Scientist: The target is an archaeal DUF3860 domain-containing protein. Our antibody Fv sits across its strands, a helix end and the C-terminal tail.

The target sequence is: MGRRWNEERRRNHQQAEWIVAWLRDNGPASIRQIVTALNGAGREVKAHIIQRALLKSPFVAKAGETNLDGEIHSLWVFSAD

The starting Fv, numbered sequentially along each chain, is: VH: QVQLVQSGAEVKKPGASVKVSCKASGYTFTDLYINWMRQAPGQGLEWMGWIFPNNGNTKYADKFQGRVTFTLDTSISTAYMELSRLRSDDTAVYYCARLIVDEGNTFYWGQGTLVTVSS VL: DVVMTQSPLSLPVTLGQPASISCRSSQSVTDSDGDTYLHWYLQKPGQSPQLLIYKGSNRASGVPDRFSGSGSGTDFTLKISRVEAEDVGVYYCMQSYNLTATFGQGTKLEIK

Predicted complex (target, then binder):
Amino acid sequence: MGRRWNEERRRNHQQAEWIVAWLRDNGPASIRQIVTALNGAGREVKAHIIQRALLKSPFVAKAGETNLDGEIHSLWVFSAD
Amino acid sequence: QVQLVQSGAEVKKPGASVKVSCKASGYTFTDLYINWMRQAPGQGLEWMGWIFPNNGNTKYADKFQGRVTFTLDTSISTAYMELSRLRSDDTAVYYCARLIVDEGNTFYWGQGTLVTVSS
Amino acid sequence: DVVMTQSPLSLPVTLGQPASISCRSSQSVTDSDGDTYLHWYLQKPGQSPQLLIYKGSNRASGVPDRFSGSGSGTDFTLKISRVEAEDVGVYYCMQSYNLTATFGQGTKLEIK
């Protein structure tokens, strides 16, 4: 509980920082675009982790849905409102 | 407390360019998208696009692609819209606006800048 | 591109009477989570547009209770329960889906 929970919390925090920073530097973007970019940079994060981080962060927001290759994807932005 | 203050009215000839400034205060300039709209006299509102000051990414409405450029000077919290190859039907009030994502992408508007294009 | 169609374009109203403005989008502006990207602005003569209603039905700060918005998907309505002299101006619906924006043509409200 203690050590394993602390390691998991640290990993989650680091992953959330990667996601928010990437959106700040490169957004707007979909989760699929974030996955592709982070994986290409050696910072692999699964799509459901990205979605959870986006939902919890006060620094990002959903701005609608966009069409990628004929499929509808949520669109996310950095926002410090 | 939040303010967007735009540059003064301009008179231009066809074929010229115009550059409108939009100075922001009361919030962190780099954190929020700046949108640009215009309104011809007696007409409706028309969206021109946005710029995100943090990374410089832009989106231009298709109608203006190739004629409009959004730029920034972050040291003075100012956004710019430049429209080139002006025509008489570009006569309009030009607005900058900050995006409010929490309201579903609503706008907080500047006071507007009249640009008159006449020969 | 999402086309927004308002009706009526001209709306003469007697003081104290209700008013209703319709806005229709060419495609849904309500996403799969039920979030609606449709807003109403009032532009008074000589002023910048001011927000009345956001996300279909939420009144912006300082907007009187006589203003209400409804609708989802492609069909939206702004209602004024009792028109007052200060309500004169041009009303615009705006969609903001996917960080783009499209405005209706405007409805000019005048007192008769």
């Amino acid at each position: 509980m203690g050590r394993r929970w602390n390691e998991e919390r640290r990993r989650n925090h680091q992953q959330a920082e990667w996601i928010v920073a990437w959106l700040r530097d490169n957004g707007p973007a979909s989760i699929r675009q974030i996955v592709t970019a982070l994986n290409g940079a050696g910072r692999e994060v699964k799509a459901h982790i990205i979605q959870r981080a986006l939902l919890k962060s006060p620094f990002v927001a959903k701005a609608g849905e966009t069409n990628l290759d004929g499929e509808i994807h949520s669109l996310w932005v950095f926002s410090a409102d | 407390q939040v303010q967007l203050v735009q540059s003064g009215a301009e008179v231009k000839k066809p074929g010229a360019s115009v550059k409108v400034s939009c100075k922001a205060s009361g919030y962190t300039f780099t954190d929020l998208y700046i949108n640009w709209m215009r309104q011809a006299p007696g007409q409706g509102l028309e969206w021109m696009g946005w710029i995100f000051p943090n990374n410089g990414n832009t989106k231009y409405a298709d109608k203006f692609q190739g004629r409009v450029t959004f730029t920034l000077d972050t040291s003075i919290s100012t956004a710019y819209m430049e429209l080139s190859r002006l025509r008489s039907d570009d006569t309009a009030v030009y607005y900058c606006a900050r995006l409010i994502v929490d309201e579903g992408n609503t706008f907080y508007w500047g006071q507007g800048t009249l640009v008159t294009v006449s020969s | 591109d999402v086309v927004m169609t308002q009706s009526p374009l001209s709306l003469p109203v007697t003081l104290g009477q209700p008013a209703s403005i319709s806005c229709r989008s060419s495609q849904s502006v309500t996403d799969s989570d039920g979030d609606t990207y449709l807003h109403w602005y009032l532009q008074k003569p000589g002023q910048s547009p001011q927000l009345l209603i956001y996300k279909g039905s939420n009144r912006a700060s300082g907007v009187p209770d006589r203003f209400s918005g409804s609708g989802s998907g492609t069909d939206f309505t702004l209602k004024i329960s009792r028109v007052e002299a200060e309500d004169v101006g041009v009303y615009y619906c705006m969609q903001s889906y996917n960080l783009t924006a499209t405005f209706g043509q405007g409805t000019k409200l005048e007192i008769k």

Colleague: All structures and outcomes here are computed predictions, untested by experiment.

Scientist: Can heavy-chain N54D with light-chain S32Y be regarded as beneficial?

Colleague: No, the pair is predicted to be detrimental, so the start remains the current lead. Heavy-chain Asn54 rests against target Arg24, and light-chain Ser32 hydrogen-bonds to target Glu65. The variant cannot be placed reliably, leaving the cause unclear.

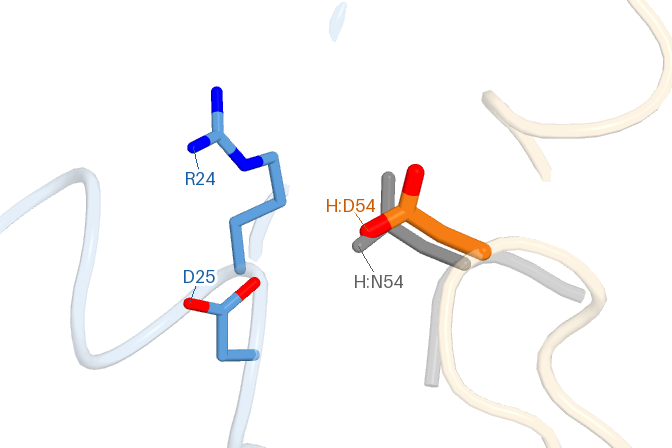
Heavy-chain N54D is shown with the old side chain gray, the new one orange, and target Arg24 and Asp25 blue. Only one of the repeated predictions is pictured each time, with dashes for its possible hydrogen bonds; the discussion ignores those that don't recur across predictions.

Scientist: Do heavy-chain L32Y and N55D make a better or a worse binder?

Colleague: Neither; predicted binding stays comparable, and we keep the start. Heavy-chain Tyr32 adds contact with target Ala80 and a hydrogen bond to Asp81. But heavy-chain Asp55 loses asparagine's bonds to the target backbone at Arg24 and Asp25, and heavy-chain Arg98 loses its salt bridge to target Asp81. Gains and losses may cancel.

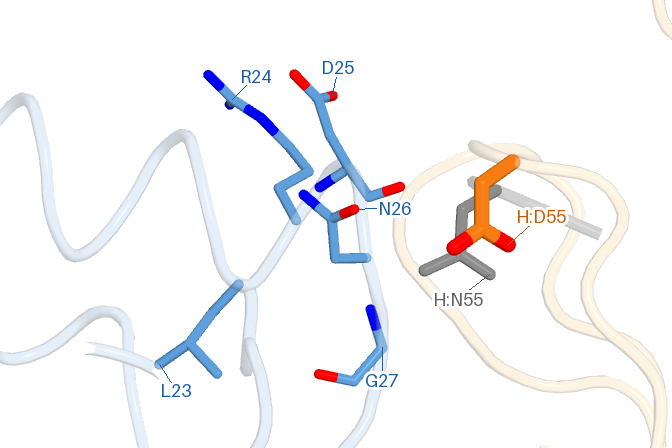
Heavy-chain N55D is shown with target Arg24, Asp25 and Gly27.

Scientist: Is heavy-chain L32Y with N54R an upgrade?

Colleague: Yes, a large predicted upgrade, and it becomes the current lead. Heavy-chain Tyr32 again hydrogen-bonds to target Asp81, which leucine's side chain cannot do. Heavy-chain Arg54 gains a salt bridge to target Asp25, despite lying near the positive Arg24. Both plausibly suit these acidic spots, though neither is tested alone.

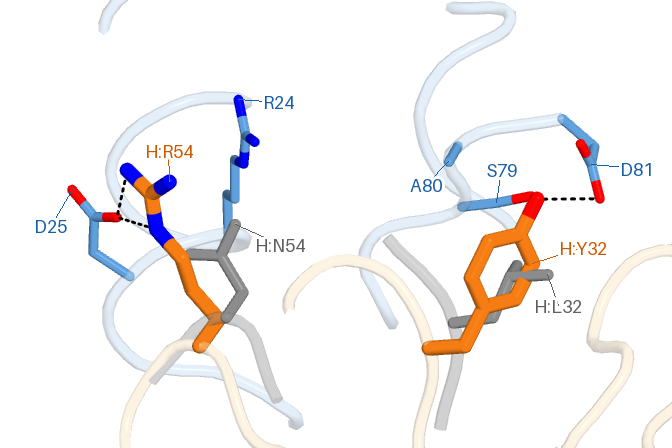
Heavy-chain N54R and L32Y are shown with target Arg24, Asp25, Ala80 and Asp81.

Scientist: Do heavy-chain N55Y and light-chain N98Y impair binding?

Colleague: Yes, predicted binding is severely impaired. Both asparagines hydrogen-bond to the target backbone, the heavy-chain one at Asp25 and Gly27, the light-chain one at Ala63 and Glu65. Bulky rings may not fit so close in, but there is no dependable structure to confirm that.

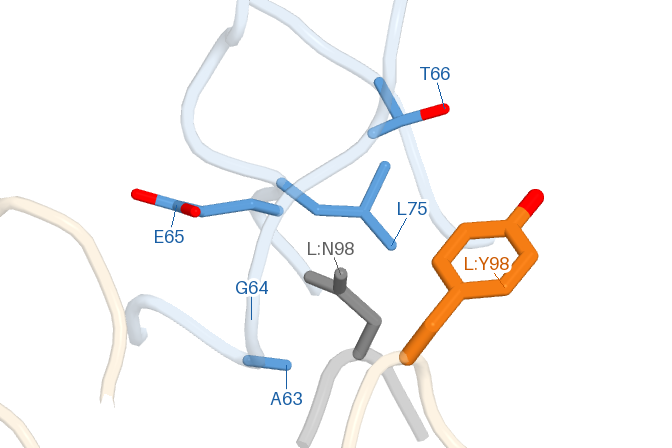
Light-chain N98Y is shown with target Ala63, Gly64 and Glu65.

Scientist: Are heavy-chain Y33F and light-chain D33S beneficial?

Colleague: No, they are detrimental in the prediction. Heavy-chain Phe33 keeps tyrosine's contact with target Pro28 and also meets Val77, while light-chain Ser33 gives up a salt bridge to target Lys62. The lost charge pairing is a likely cause, though the missing tyrosine hydroxyl could matter too.

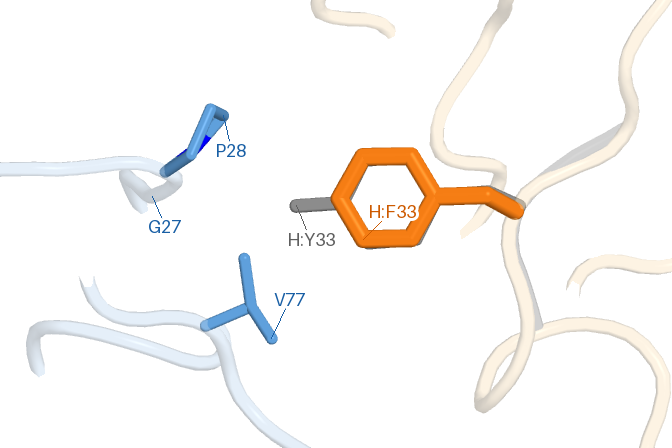
Heavy-chain Y33F is shown with target Pro28 and Val77.

Scientist: Would you expect a better or a worse binder from heavy-chain V101I with light-chain N98P?

Colleague: A far worse one, as modelled. Heavy-chain Ile101 adds contact with target Ala61, but light-chain Pro98 loses the backbone hydrogen bonds to target Ala63 and Glu65. Proline has neither a backbone NH nor a side-chain amide, so it probably cannot pair with this strand.

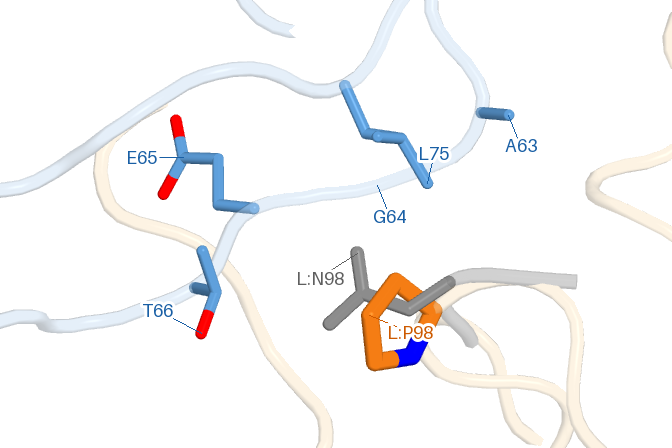
Light-chain N98P is shown with target Ala63, Gly64, Glu65 and Leu75.

Scientist: Is heavy-chain D31I with Y33R an upgrade?

Colleague: No, a steep predicted downgrade. Heavy-chain Asp31 lies against target Phe78 and Ala80, and heavy-chain Tyr33 against target Pro28. Arginine may be a poor replacement for a ring on proline, but the variant's placement is too uncertain to tell.

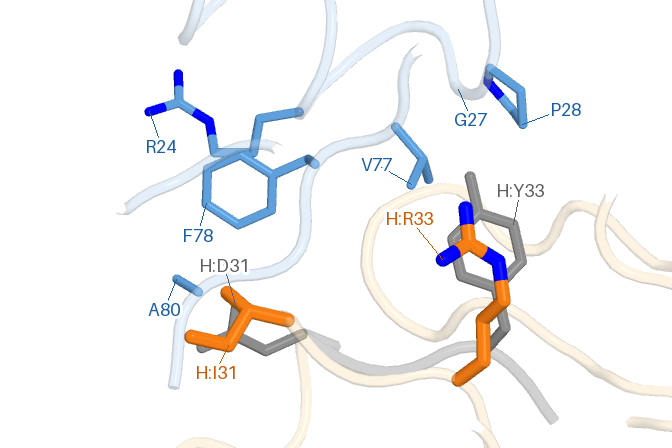
Heavy-chain D31I and Y33R are shown with target Pro28, Phe78 and Ala80.

Scientist: Does heavy-chain R54N with light-chain S32D impair binding?

Colleague: Yes, computed binding suffers greatly. Heavy-chain Asn54 still touches target Arg24 but forfeits the salt bridge to Asp25. Light-chain Asp32 keeps its backbone bond to target Glu65, yet replaces serine's side-chain bond with a like charge. Both changes look electrostatically unfavorable.

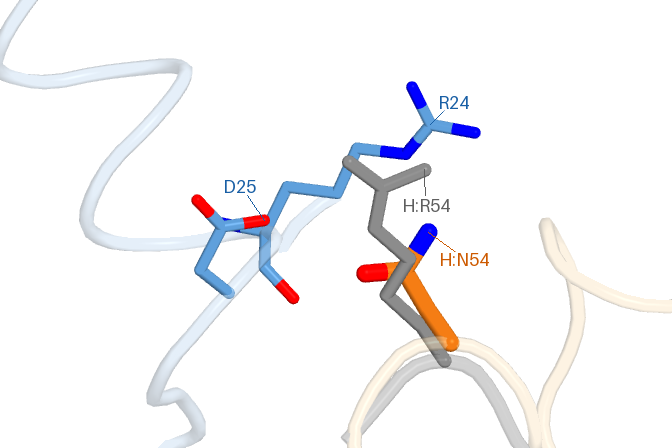
Heavy-chain R54N is shown with target Arg24 and Asp25.

Scientist: Can heavy-chain R54K with light-chain S32K be considered beneficial?

Colleague: No, it is predicted to be highly detrimental. Light-chain Lys32 forms a salt bridge with target Glu65 and a hydrogen bond to Ser74. Heavy-chain Lys54, however, misses target Asp25 while staying near Arg24. That suggests positive charge alone cannot replace arginine's reach and geometry, although either substitution could be costly.

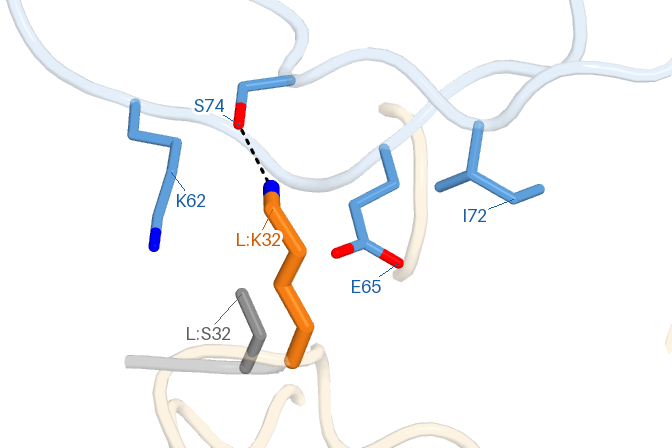
Light-chain S32K is shown with target Glu65 and Ser74.

Scientist: Is the binder better or worse with heavy-chain W50A and light-chain L99F?

Colleague: Much worse, by prediction. Heavy-chain Trp50 covers target Pro28, and light-chain Leu99 nestles among target Pro28, Ala63, Leu75 and Val77. Alanine could leave a hole and phenylalanine could crowd this hydrophobic patch, though no trustworthy arrangement emerges.

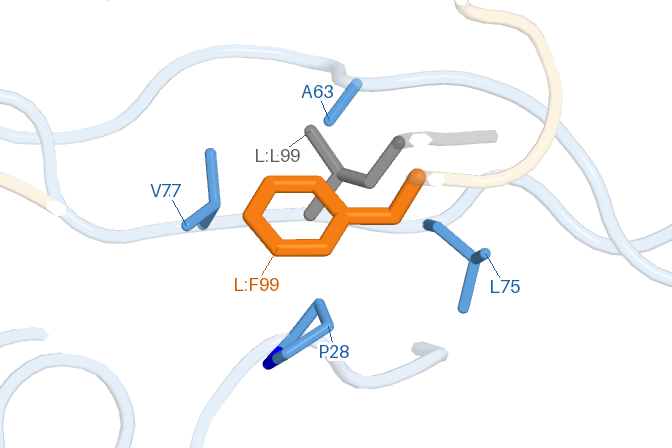
Light-chain L99F is shown with target Pro28, Ala63, Leu75 and Val77.

Scientist: Are heavy-chain D31Y and Y32M an upgrade?

Colleague: No, a predicted downgrade. Heavy-chain Tyr31 touches target Phe78 and Ala80, just as aspartate does. Heavy-chain Met32 preserves the packing against the tail but loses the hydrogen bond to target Asp81, hinting that the hydroxyl is useful there.

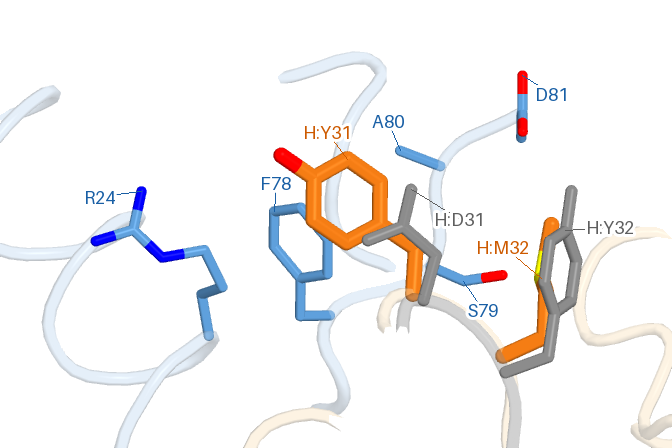
Heavy-chain D31Y and Y32M are shown with target Phe78, Ala80 and Asp81.

Scientist: Do light-chain Y37L and N98T impair binding?

Colleague: Yes, binding is expected to fall sharply. In the current lead, light-chain Tyr37 and Asn98 hydrogen-bond along the target backbone from Lys62 to Glu65. Leucine and threonine may fit that stretch poorly, but their contacts cannot be modelled with confidence.

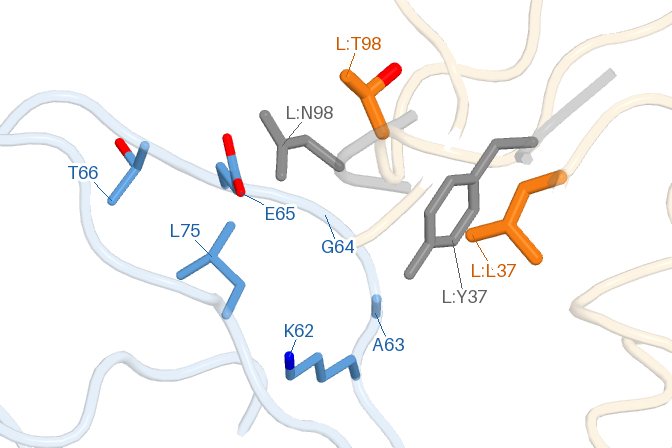
Light-chain N98T and Y37L are shown with target Lys62 through Thr66.

Scientist: Do light-chain Y37N and L99M benefit engagement of the target?

Colleague: No, they are computed to be strongly detrimental. Light-chain Met99 retains leucine's hydrophobic partners. Light-chain Asn37 only grazes target Ala63, losing tyrosine's packing and its backbone bonds to target Lys62 and Gly64. The shorter side chain is the likelier culprit, though it is not isolated.

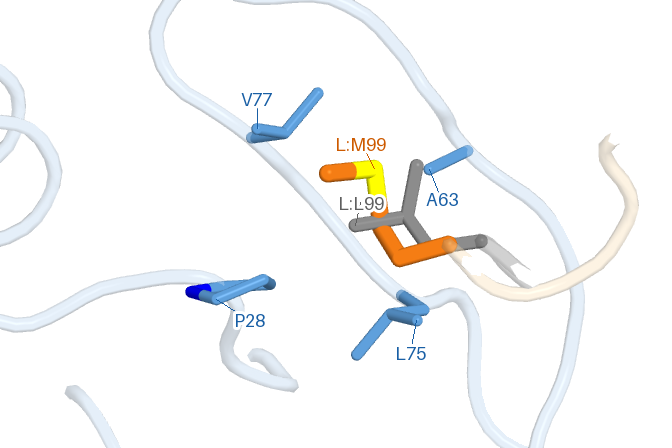
Light-chain L99M is shown with target Pro28, Ala63, Leu75 and Val77.

Scientist: Do heavy-chain F52L and light-chain D35N give a better or a worse binder?

Colleague: A better predicted binder, which becomes the current lead. Heavy-chain Phe52 only brushes target Arg24, Gly27 and Phe78, and leucine brushes just Gly27. Light-chain Asn35 skims target Lys62, where aspartate has no stable contact. Heavy-chain Val101 gains packing against target Ala61, but these small shifts do not really explain the improvement.

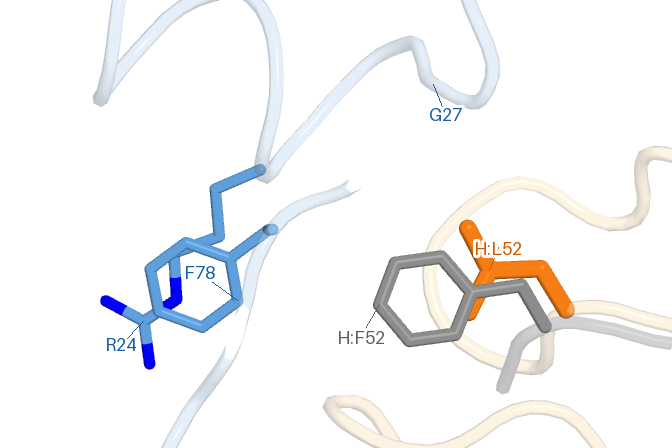
Heavy-chain F52L is shown with target Arg24, Gly27 and Phe78.

Scientist: Is heavy-chain L52Y with D102N an upgrade?

Colleague: Yes, a predicted upgrade, and both carry forward into the current lead. Heavy-chain Tyr52 gains a hydrogen bond to the backbone of target Arg24. Heavy-chain Asn102 gives up aspartate's bond to target Ser79 but rests against Asp81 without a like charge. The new bond, the relief of repulsion or both may help.

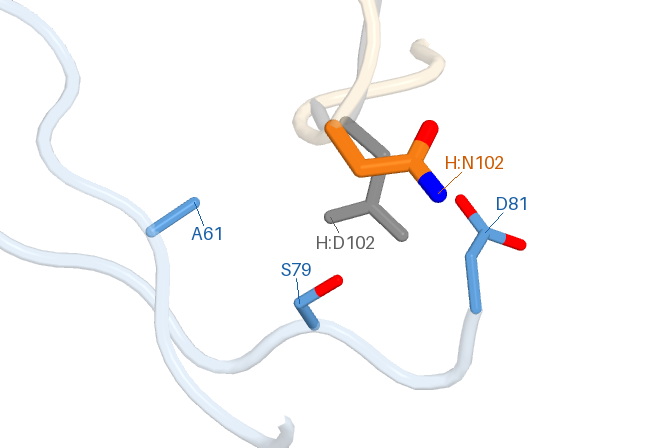
Heavy-chain D102N is shown with target Ser79 and Asp81.

Scientist: Do light-chain D31Q and S32H impair binding?

Colleague: Yes, modelled binding is impaired. Light-chain His32 keeps the hydrogen bonds to target Glu65 and adds contact with Ile72. Light-chain Gln31 exchanges the salt bridge to target Lys62 for a bond to the Gly64 backbone, possibly a poor trade.

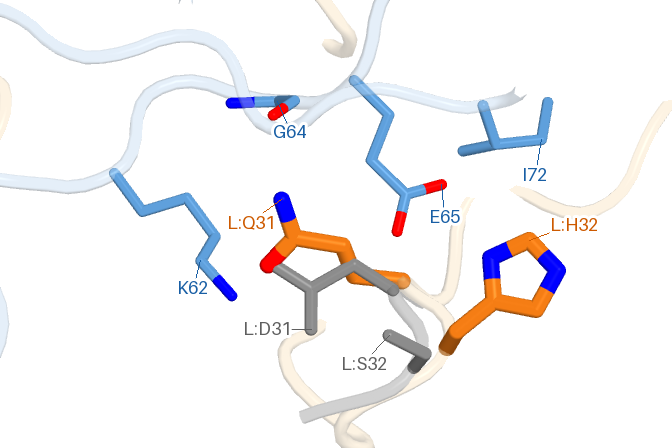
Light-chain D31Q and S32H are shown with target Lys62, Gly64, Glu65 and Ile72.

Scientist: Can heavy-chain N105S with light-chain Y37F be regarded as beneficial?

Colleague: No, it is predicted to be inconsequential, so the current lead stands. Heavy-chain Ser105 loses the bond to the target's Ala63 backbone. Light-chain Phe37 loses tyrosine's hydrogen bonds but lies along target Lys62, Ala63 and Gly64. Set beside the leucine and asparagine variants, this suggests the ring matters more than its hydroxyl.

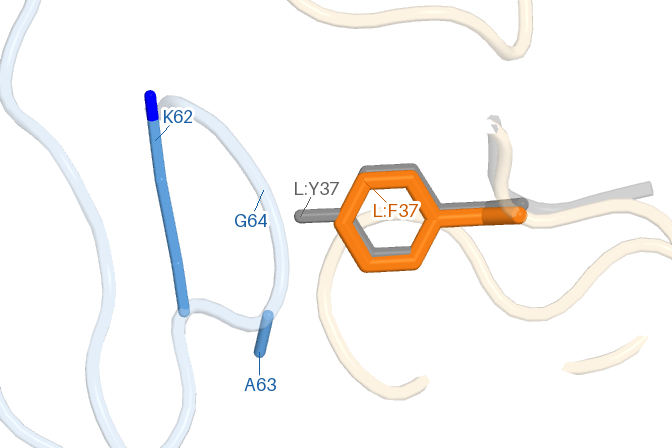
Light-chain Y37F is shown with target Lys62, Ala63 and Gly64.

Scientist: Which design is best overall?

Colleague: The one carrying heavy-chain L32Y, F52Y, N54R and D102N with light-chain D35N. It is predicted to bind far better than the start, with a confidently modelled interface.

Its sequence is: VH: QVQLVQSGAEVKKPGASVKVSCKASGYTFTDYYINWMRQAPGQGLEWMGWIYPRNGNTKYADKFQGRVTFTLDTSISTAYMELSRLRSDDTAVYYCARLIVNEGNTFYWGQGTLVTVSS VL: DVVMTQSPLSLPVTLGQPASISCRSSQSVTDSDGNTYLHWYLQKPGQSPQLLIYKGSNRASGVPDRFSGSGSGTDFTLKISRVEAEDVGVYYCMQSYNLTATFGQGTKLEIK

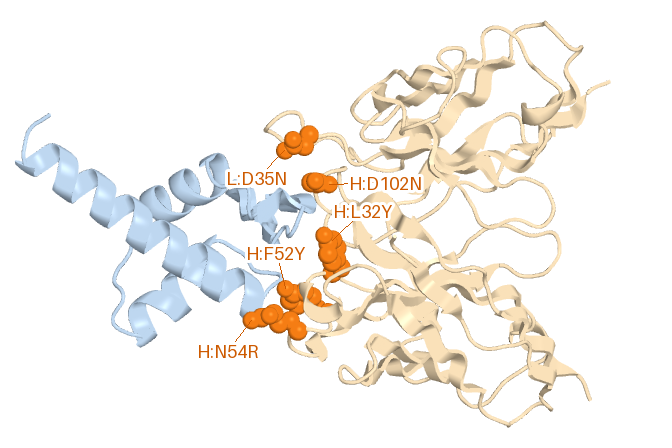
The final complex shows the target pale blue and the binder pale orange, with side chains that differ from the start as orange spheres.

Scientist: So what does this target want from a binder?

Colleague: Since substitutions come in pairs, single-position preferences are inferences. On the heavy chain, the predictions favor Arg54 pairing with target Asp25, Tyr52 and Asn55 bonding to the nearby target backbone, and Tyr32 and a neutral Asn102 beside target Asp81. They favor covering the hydrophobic patch around target Pro28 and Val77 with heavy-chain Tyr33 and Trp50 and light-chain Leu99.

On the light chain, they favor acidic Asp31 and Asp33 around target Lys62, a small polar Ser32 at target Glu65, and Asn98 and an aromatic residue 37 along the target's strand. They disfavor giving up those salt bridges, shrinking the packing rings, adding negative charge beside target Glu65, and putting tyrosine or proline where asparagine meets the target backbone.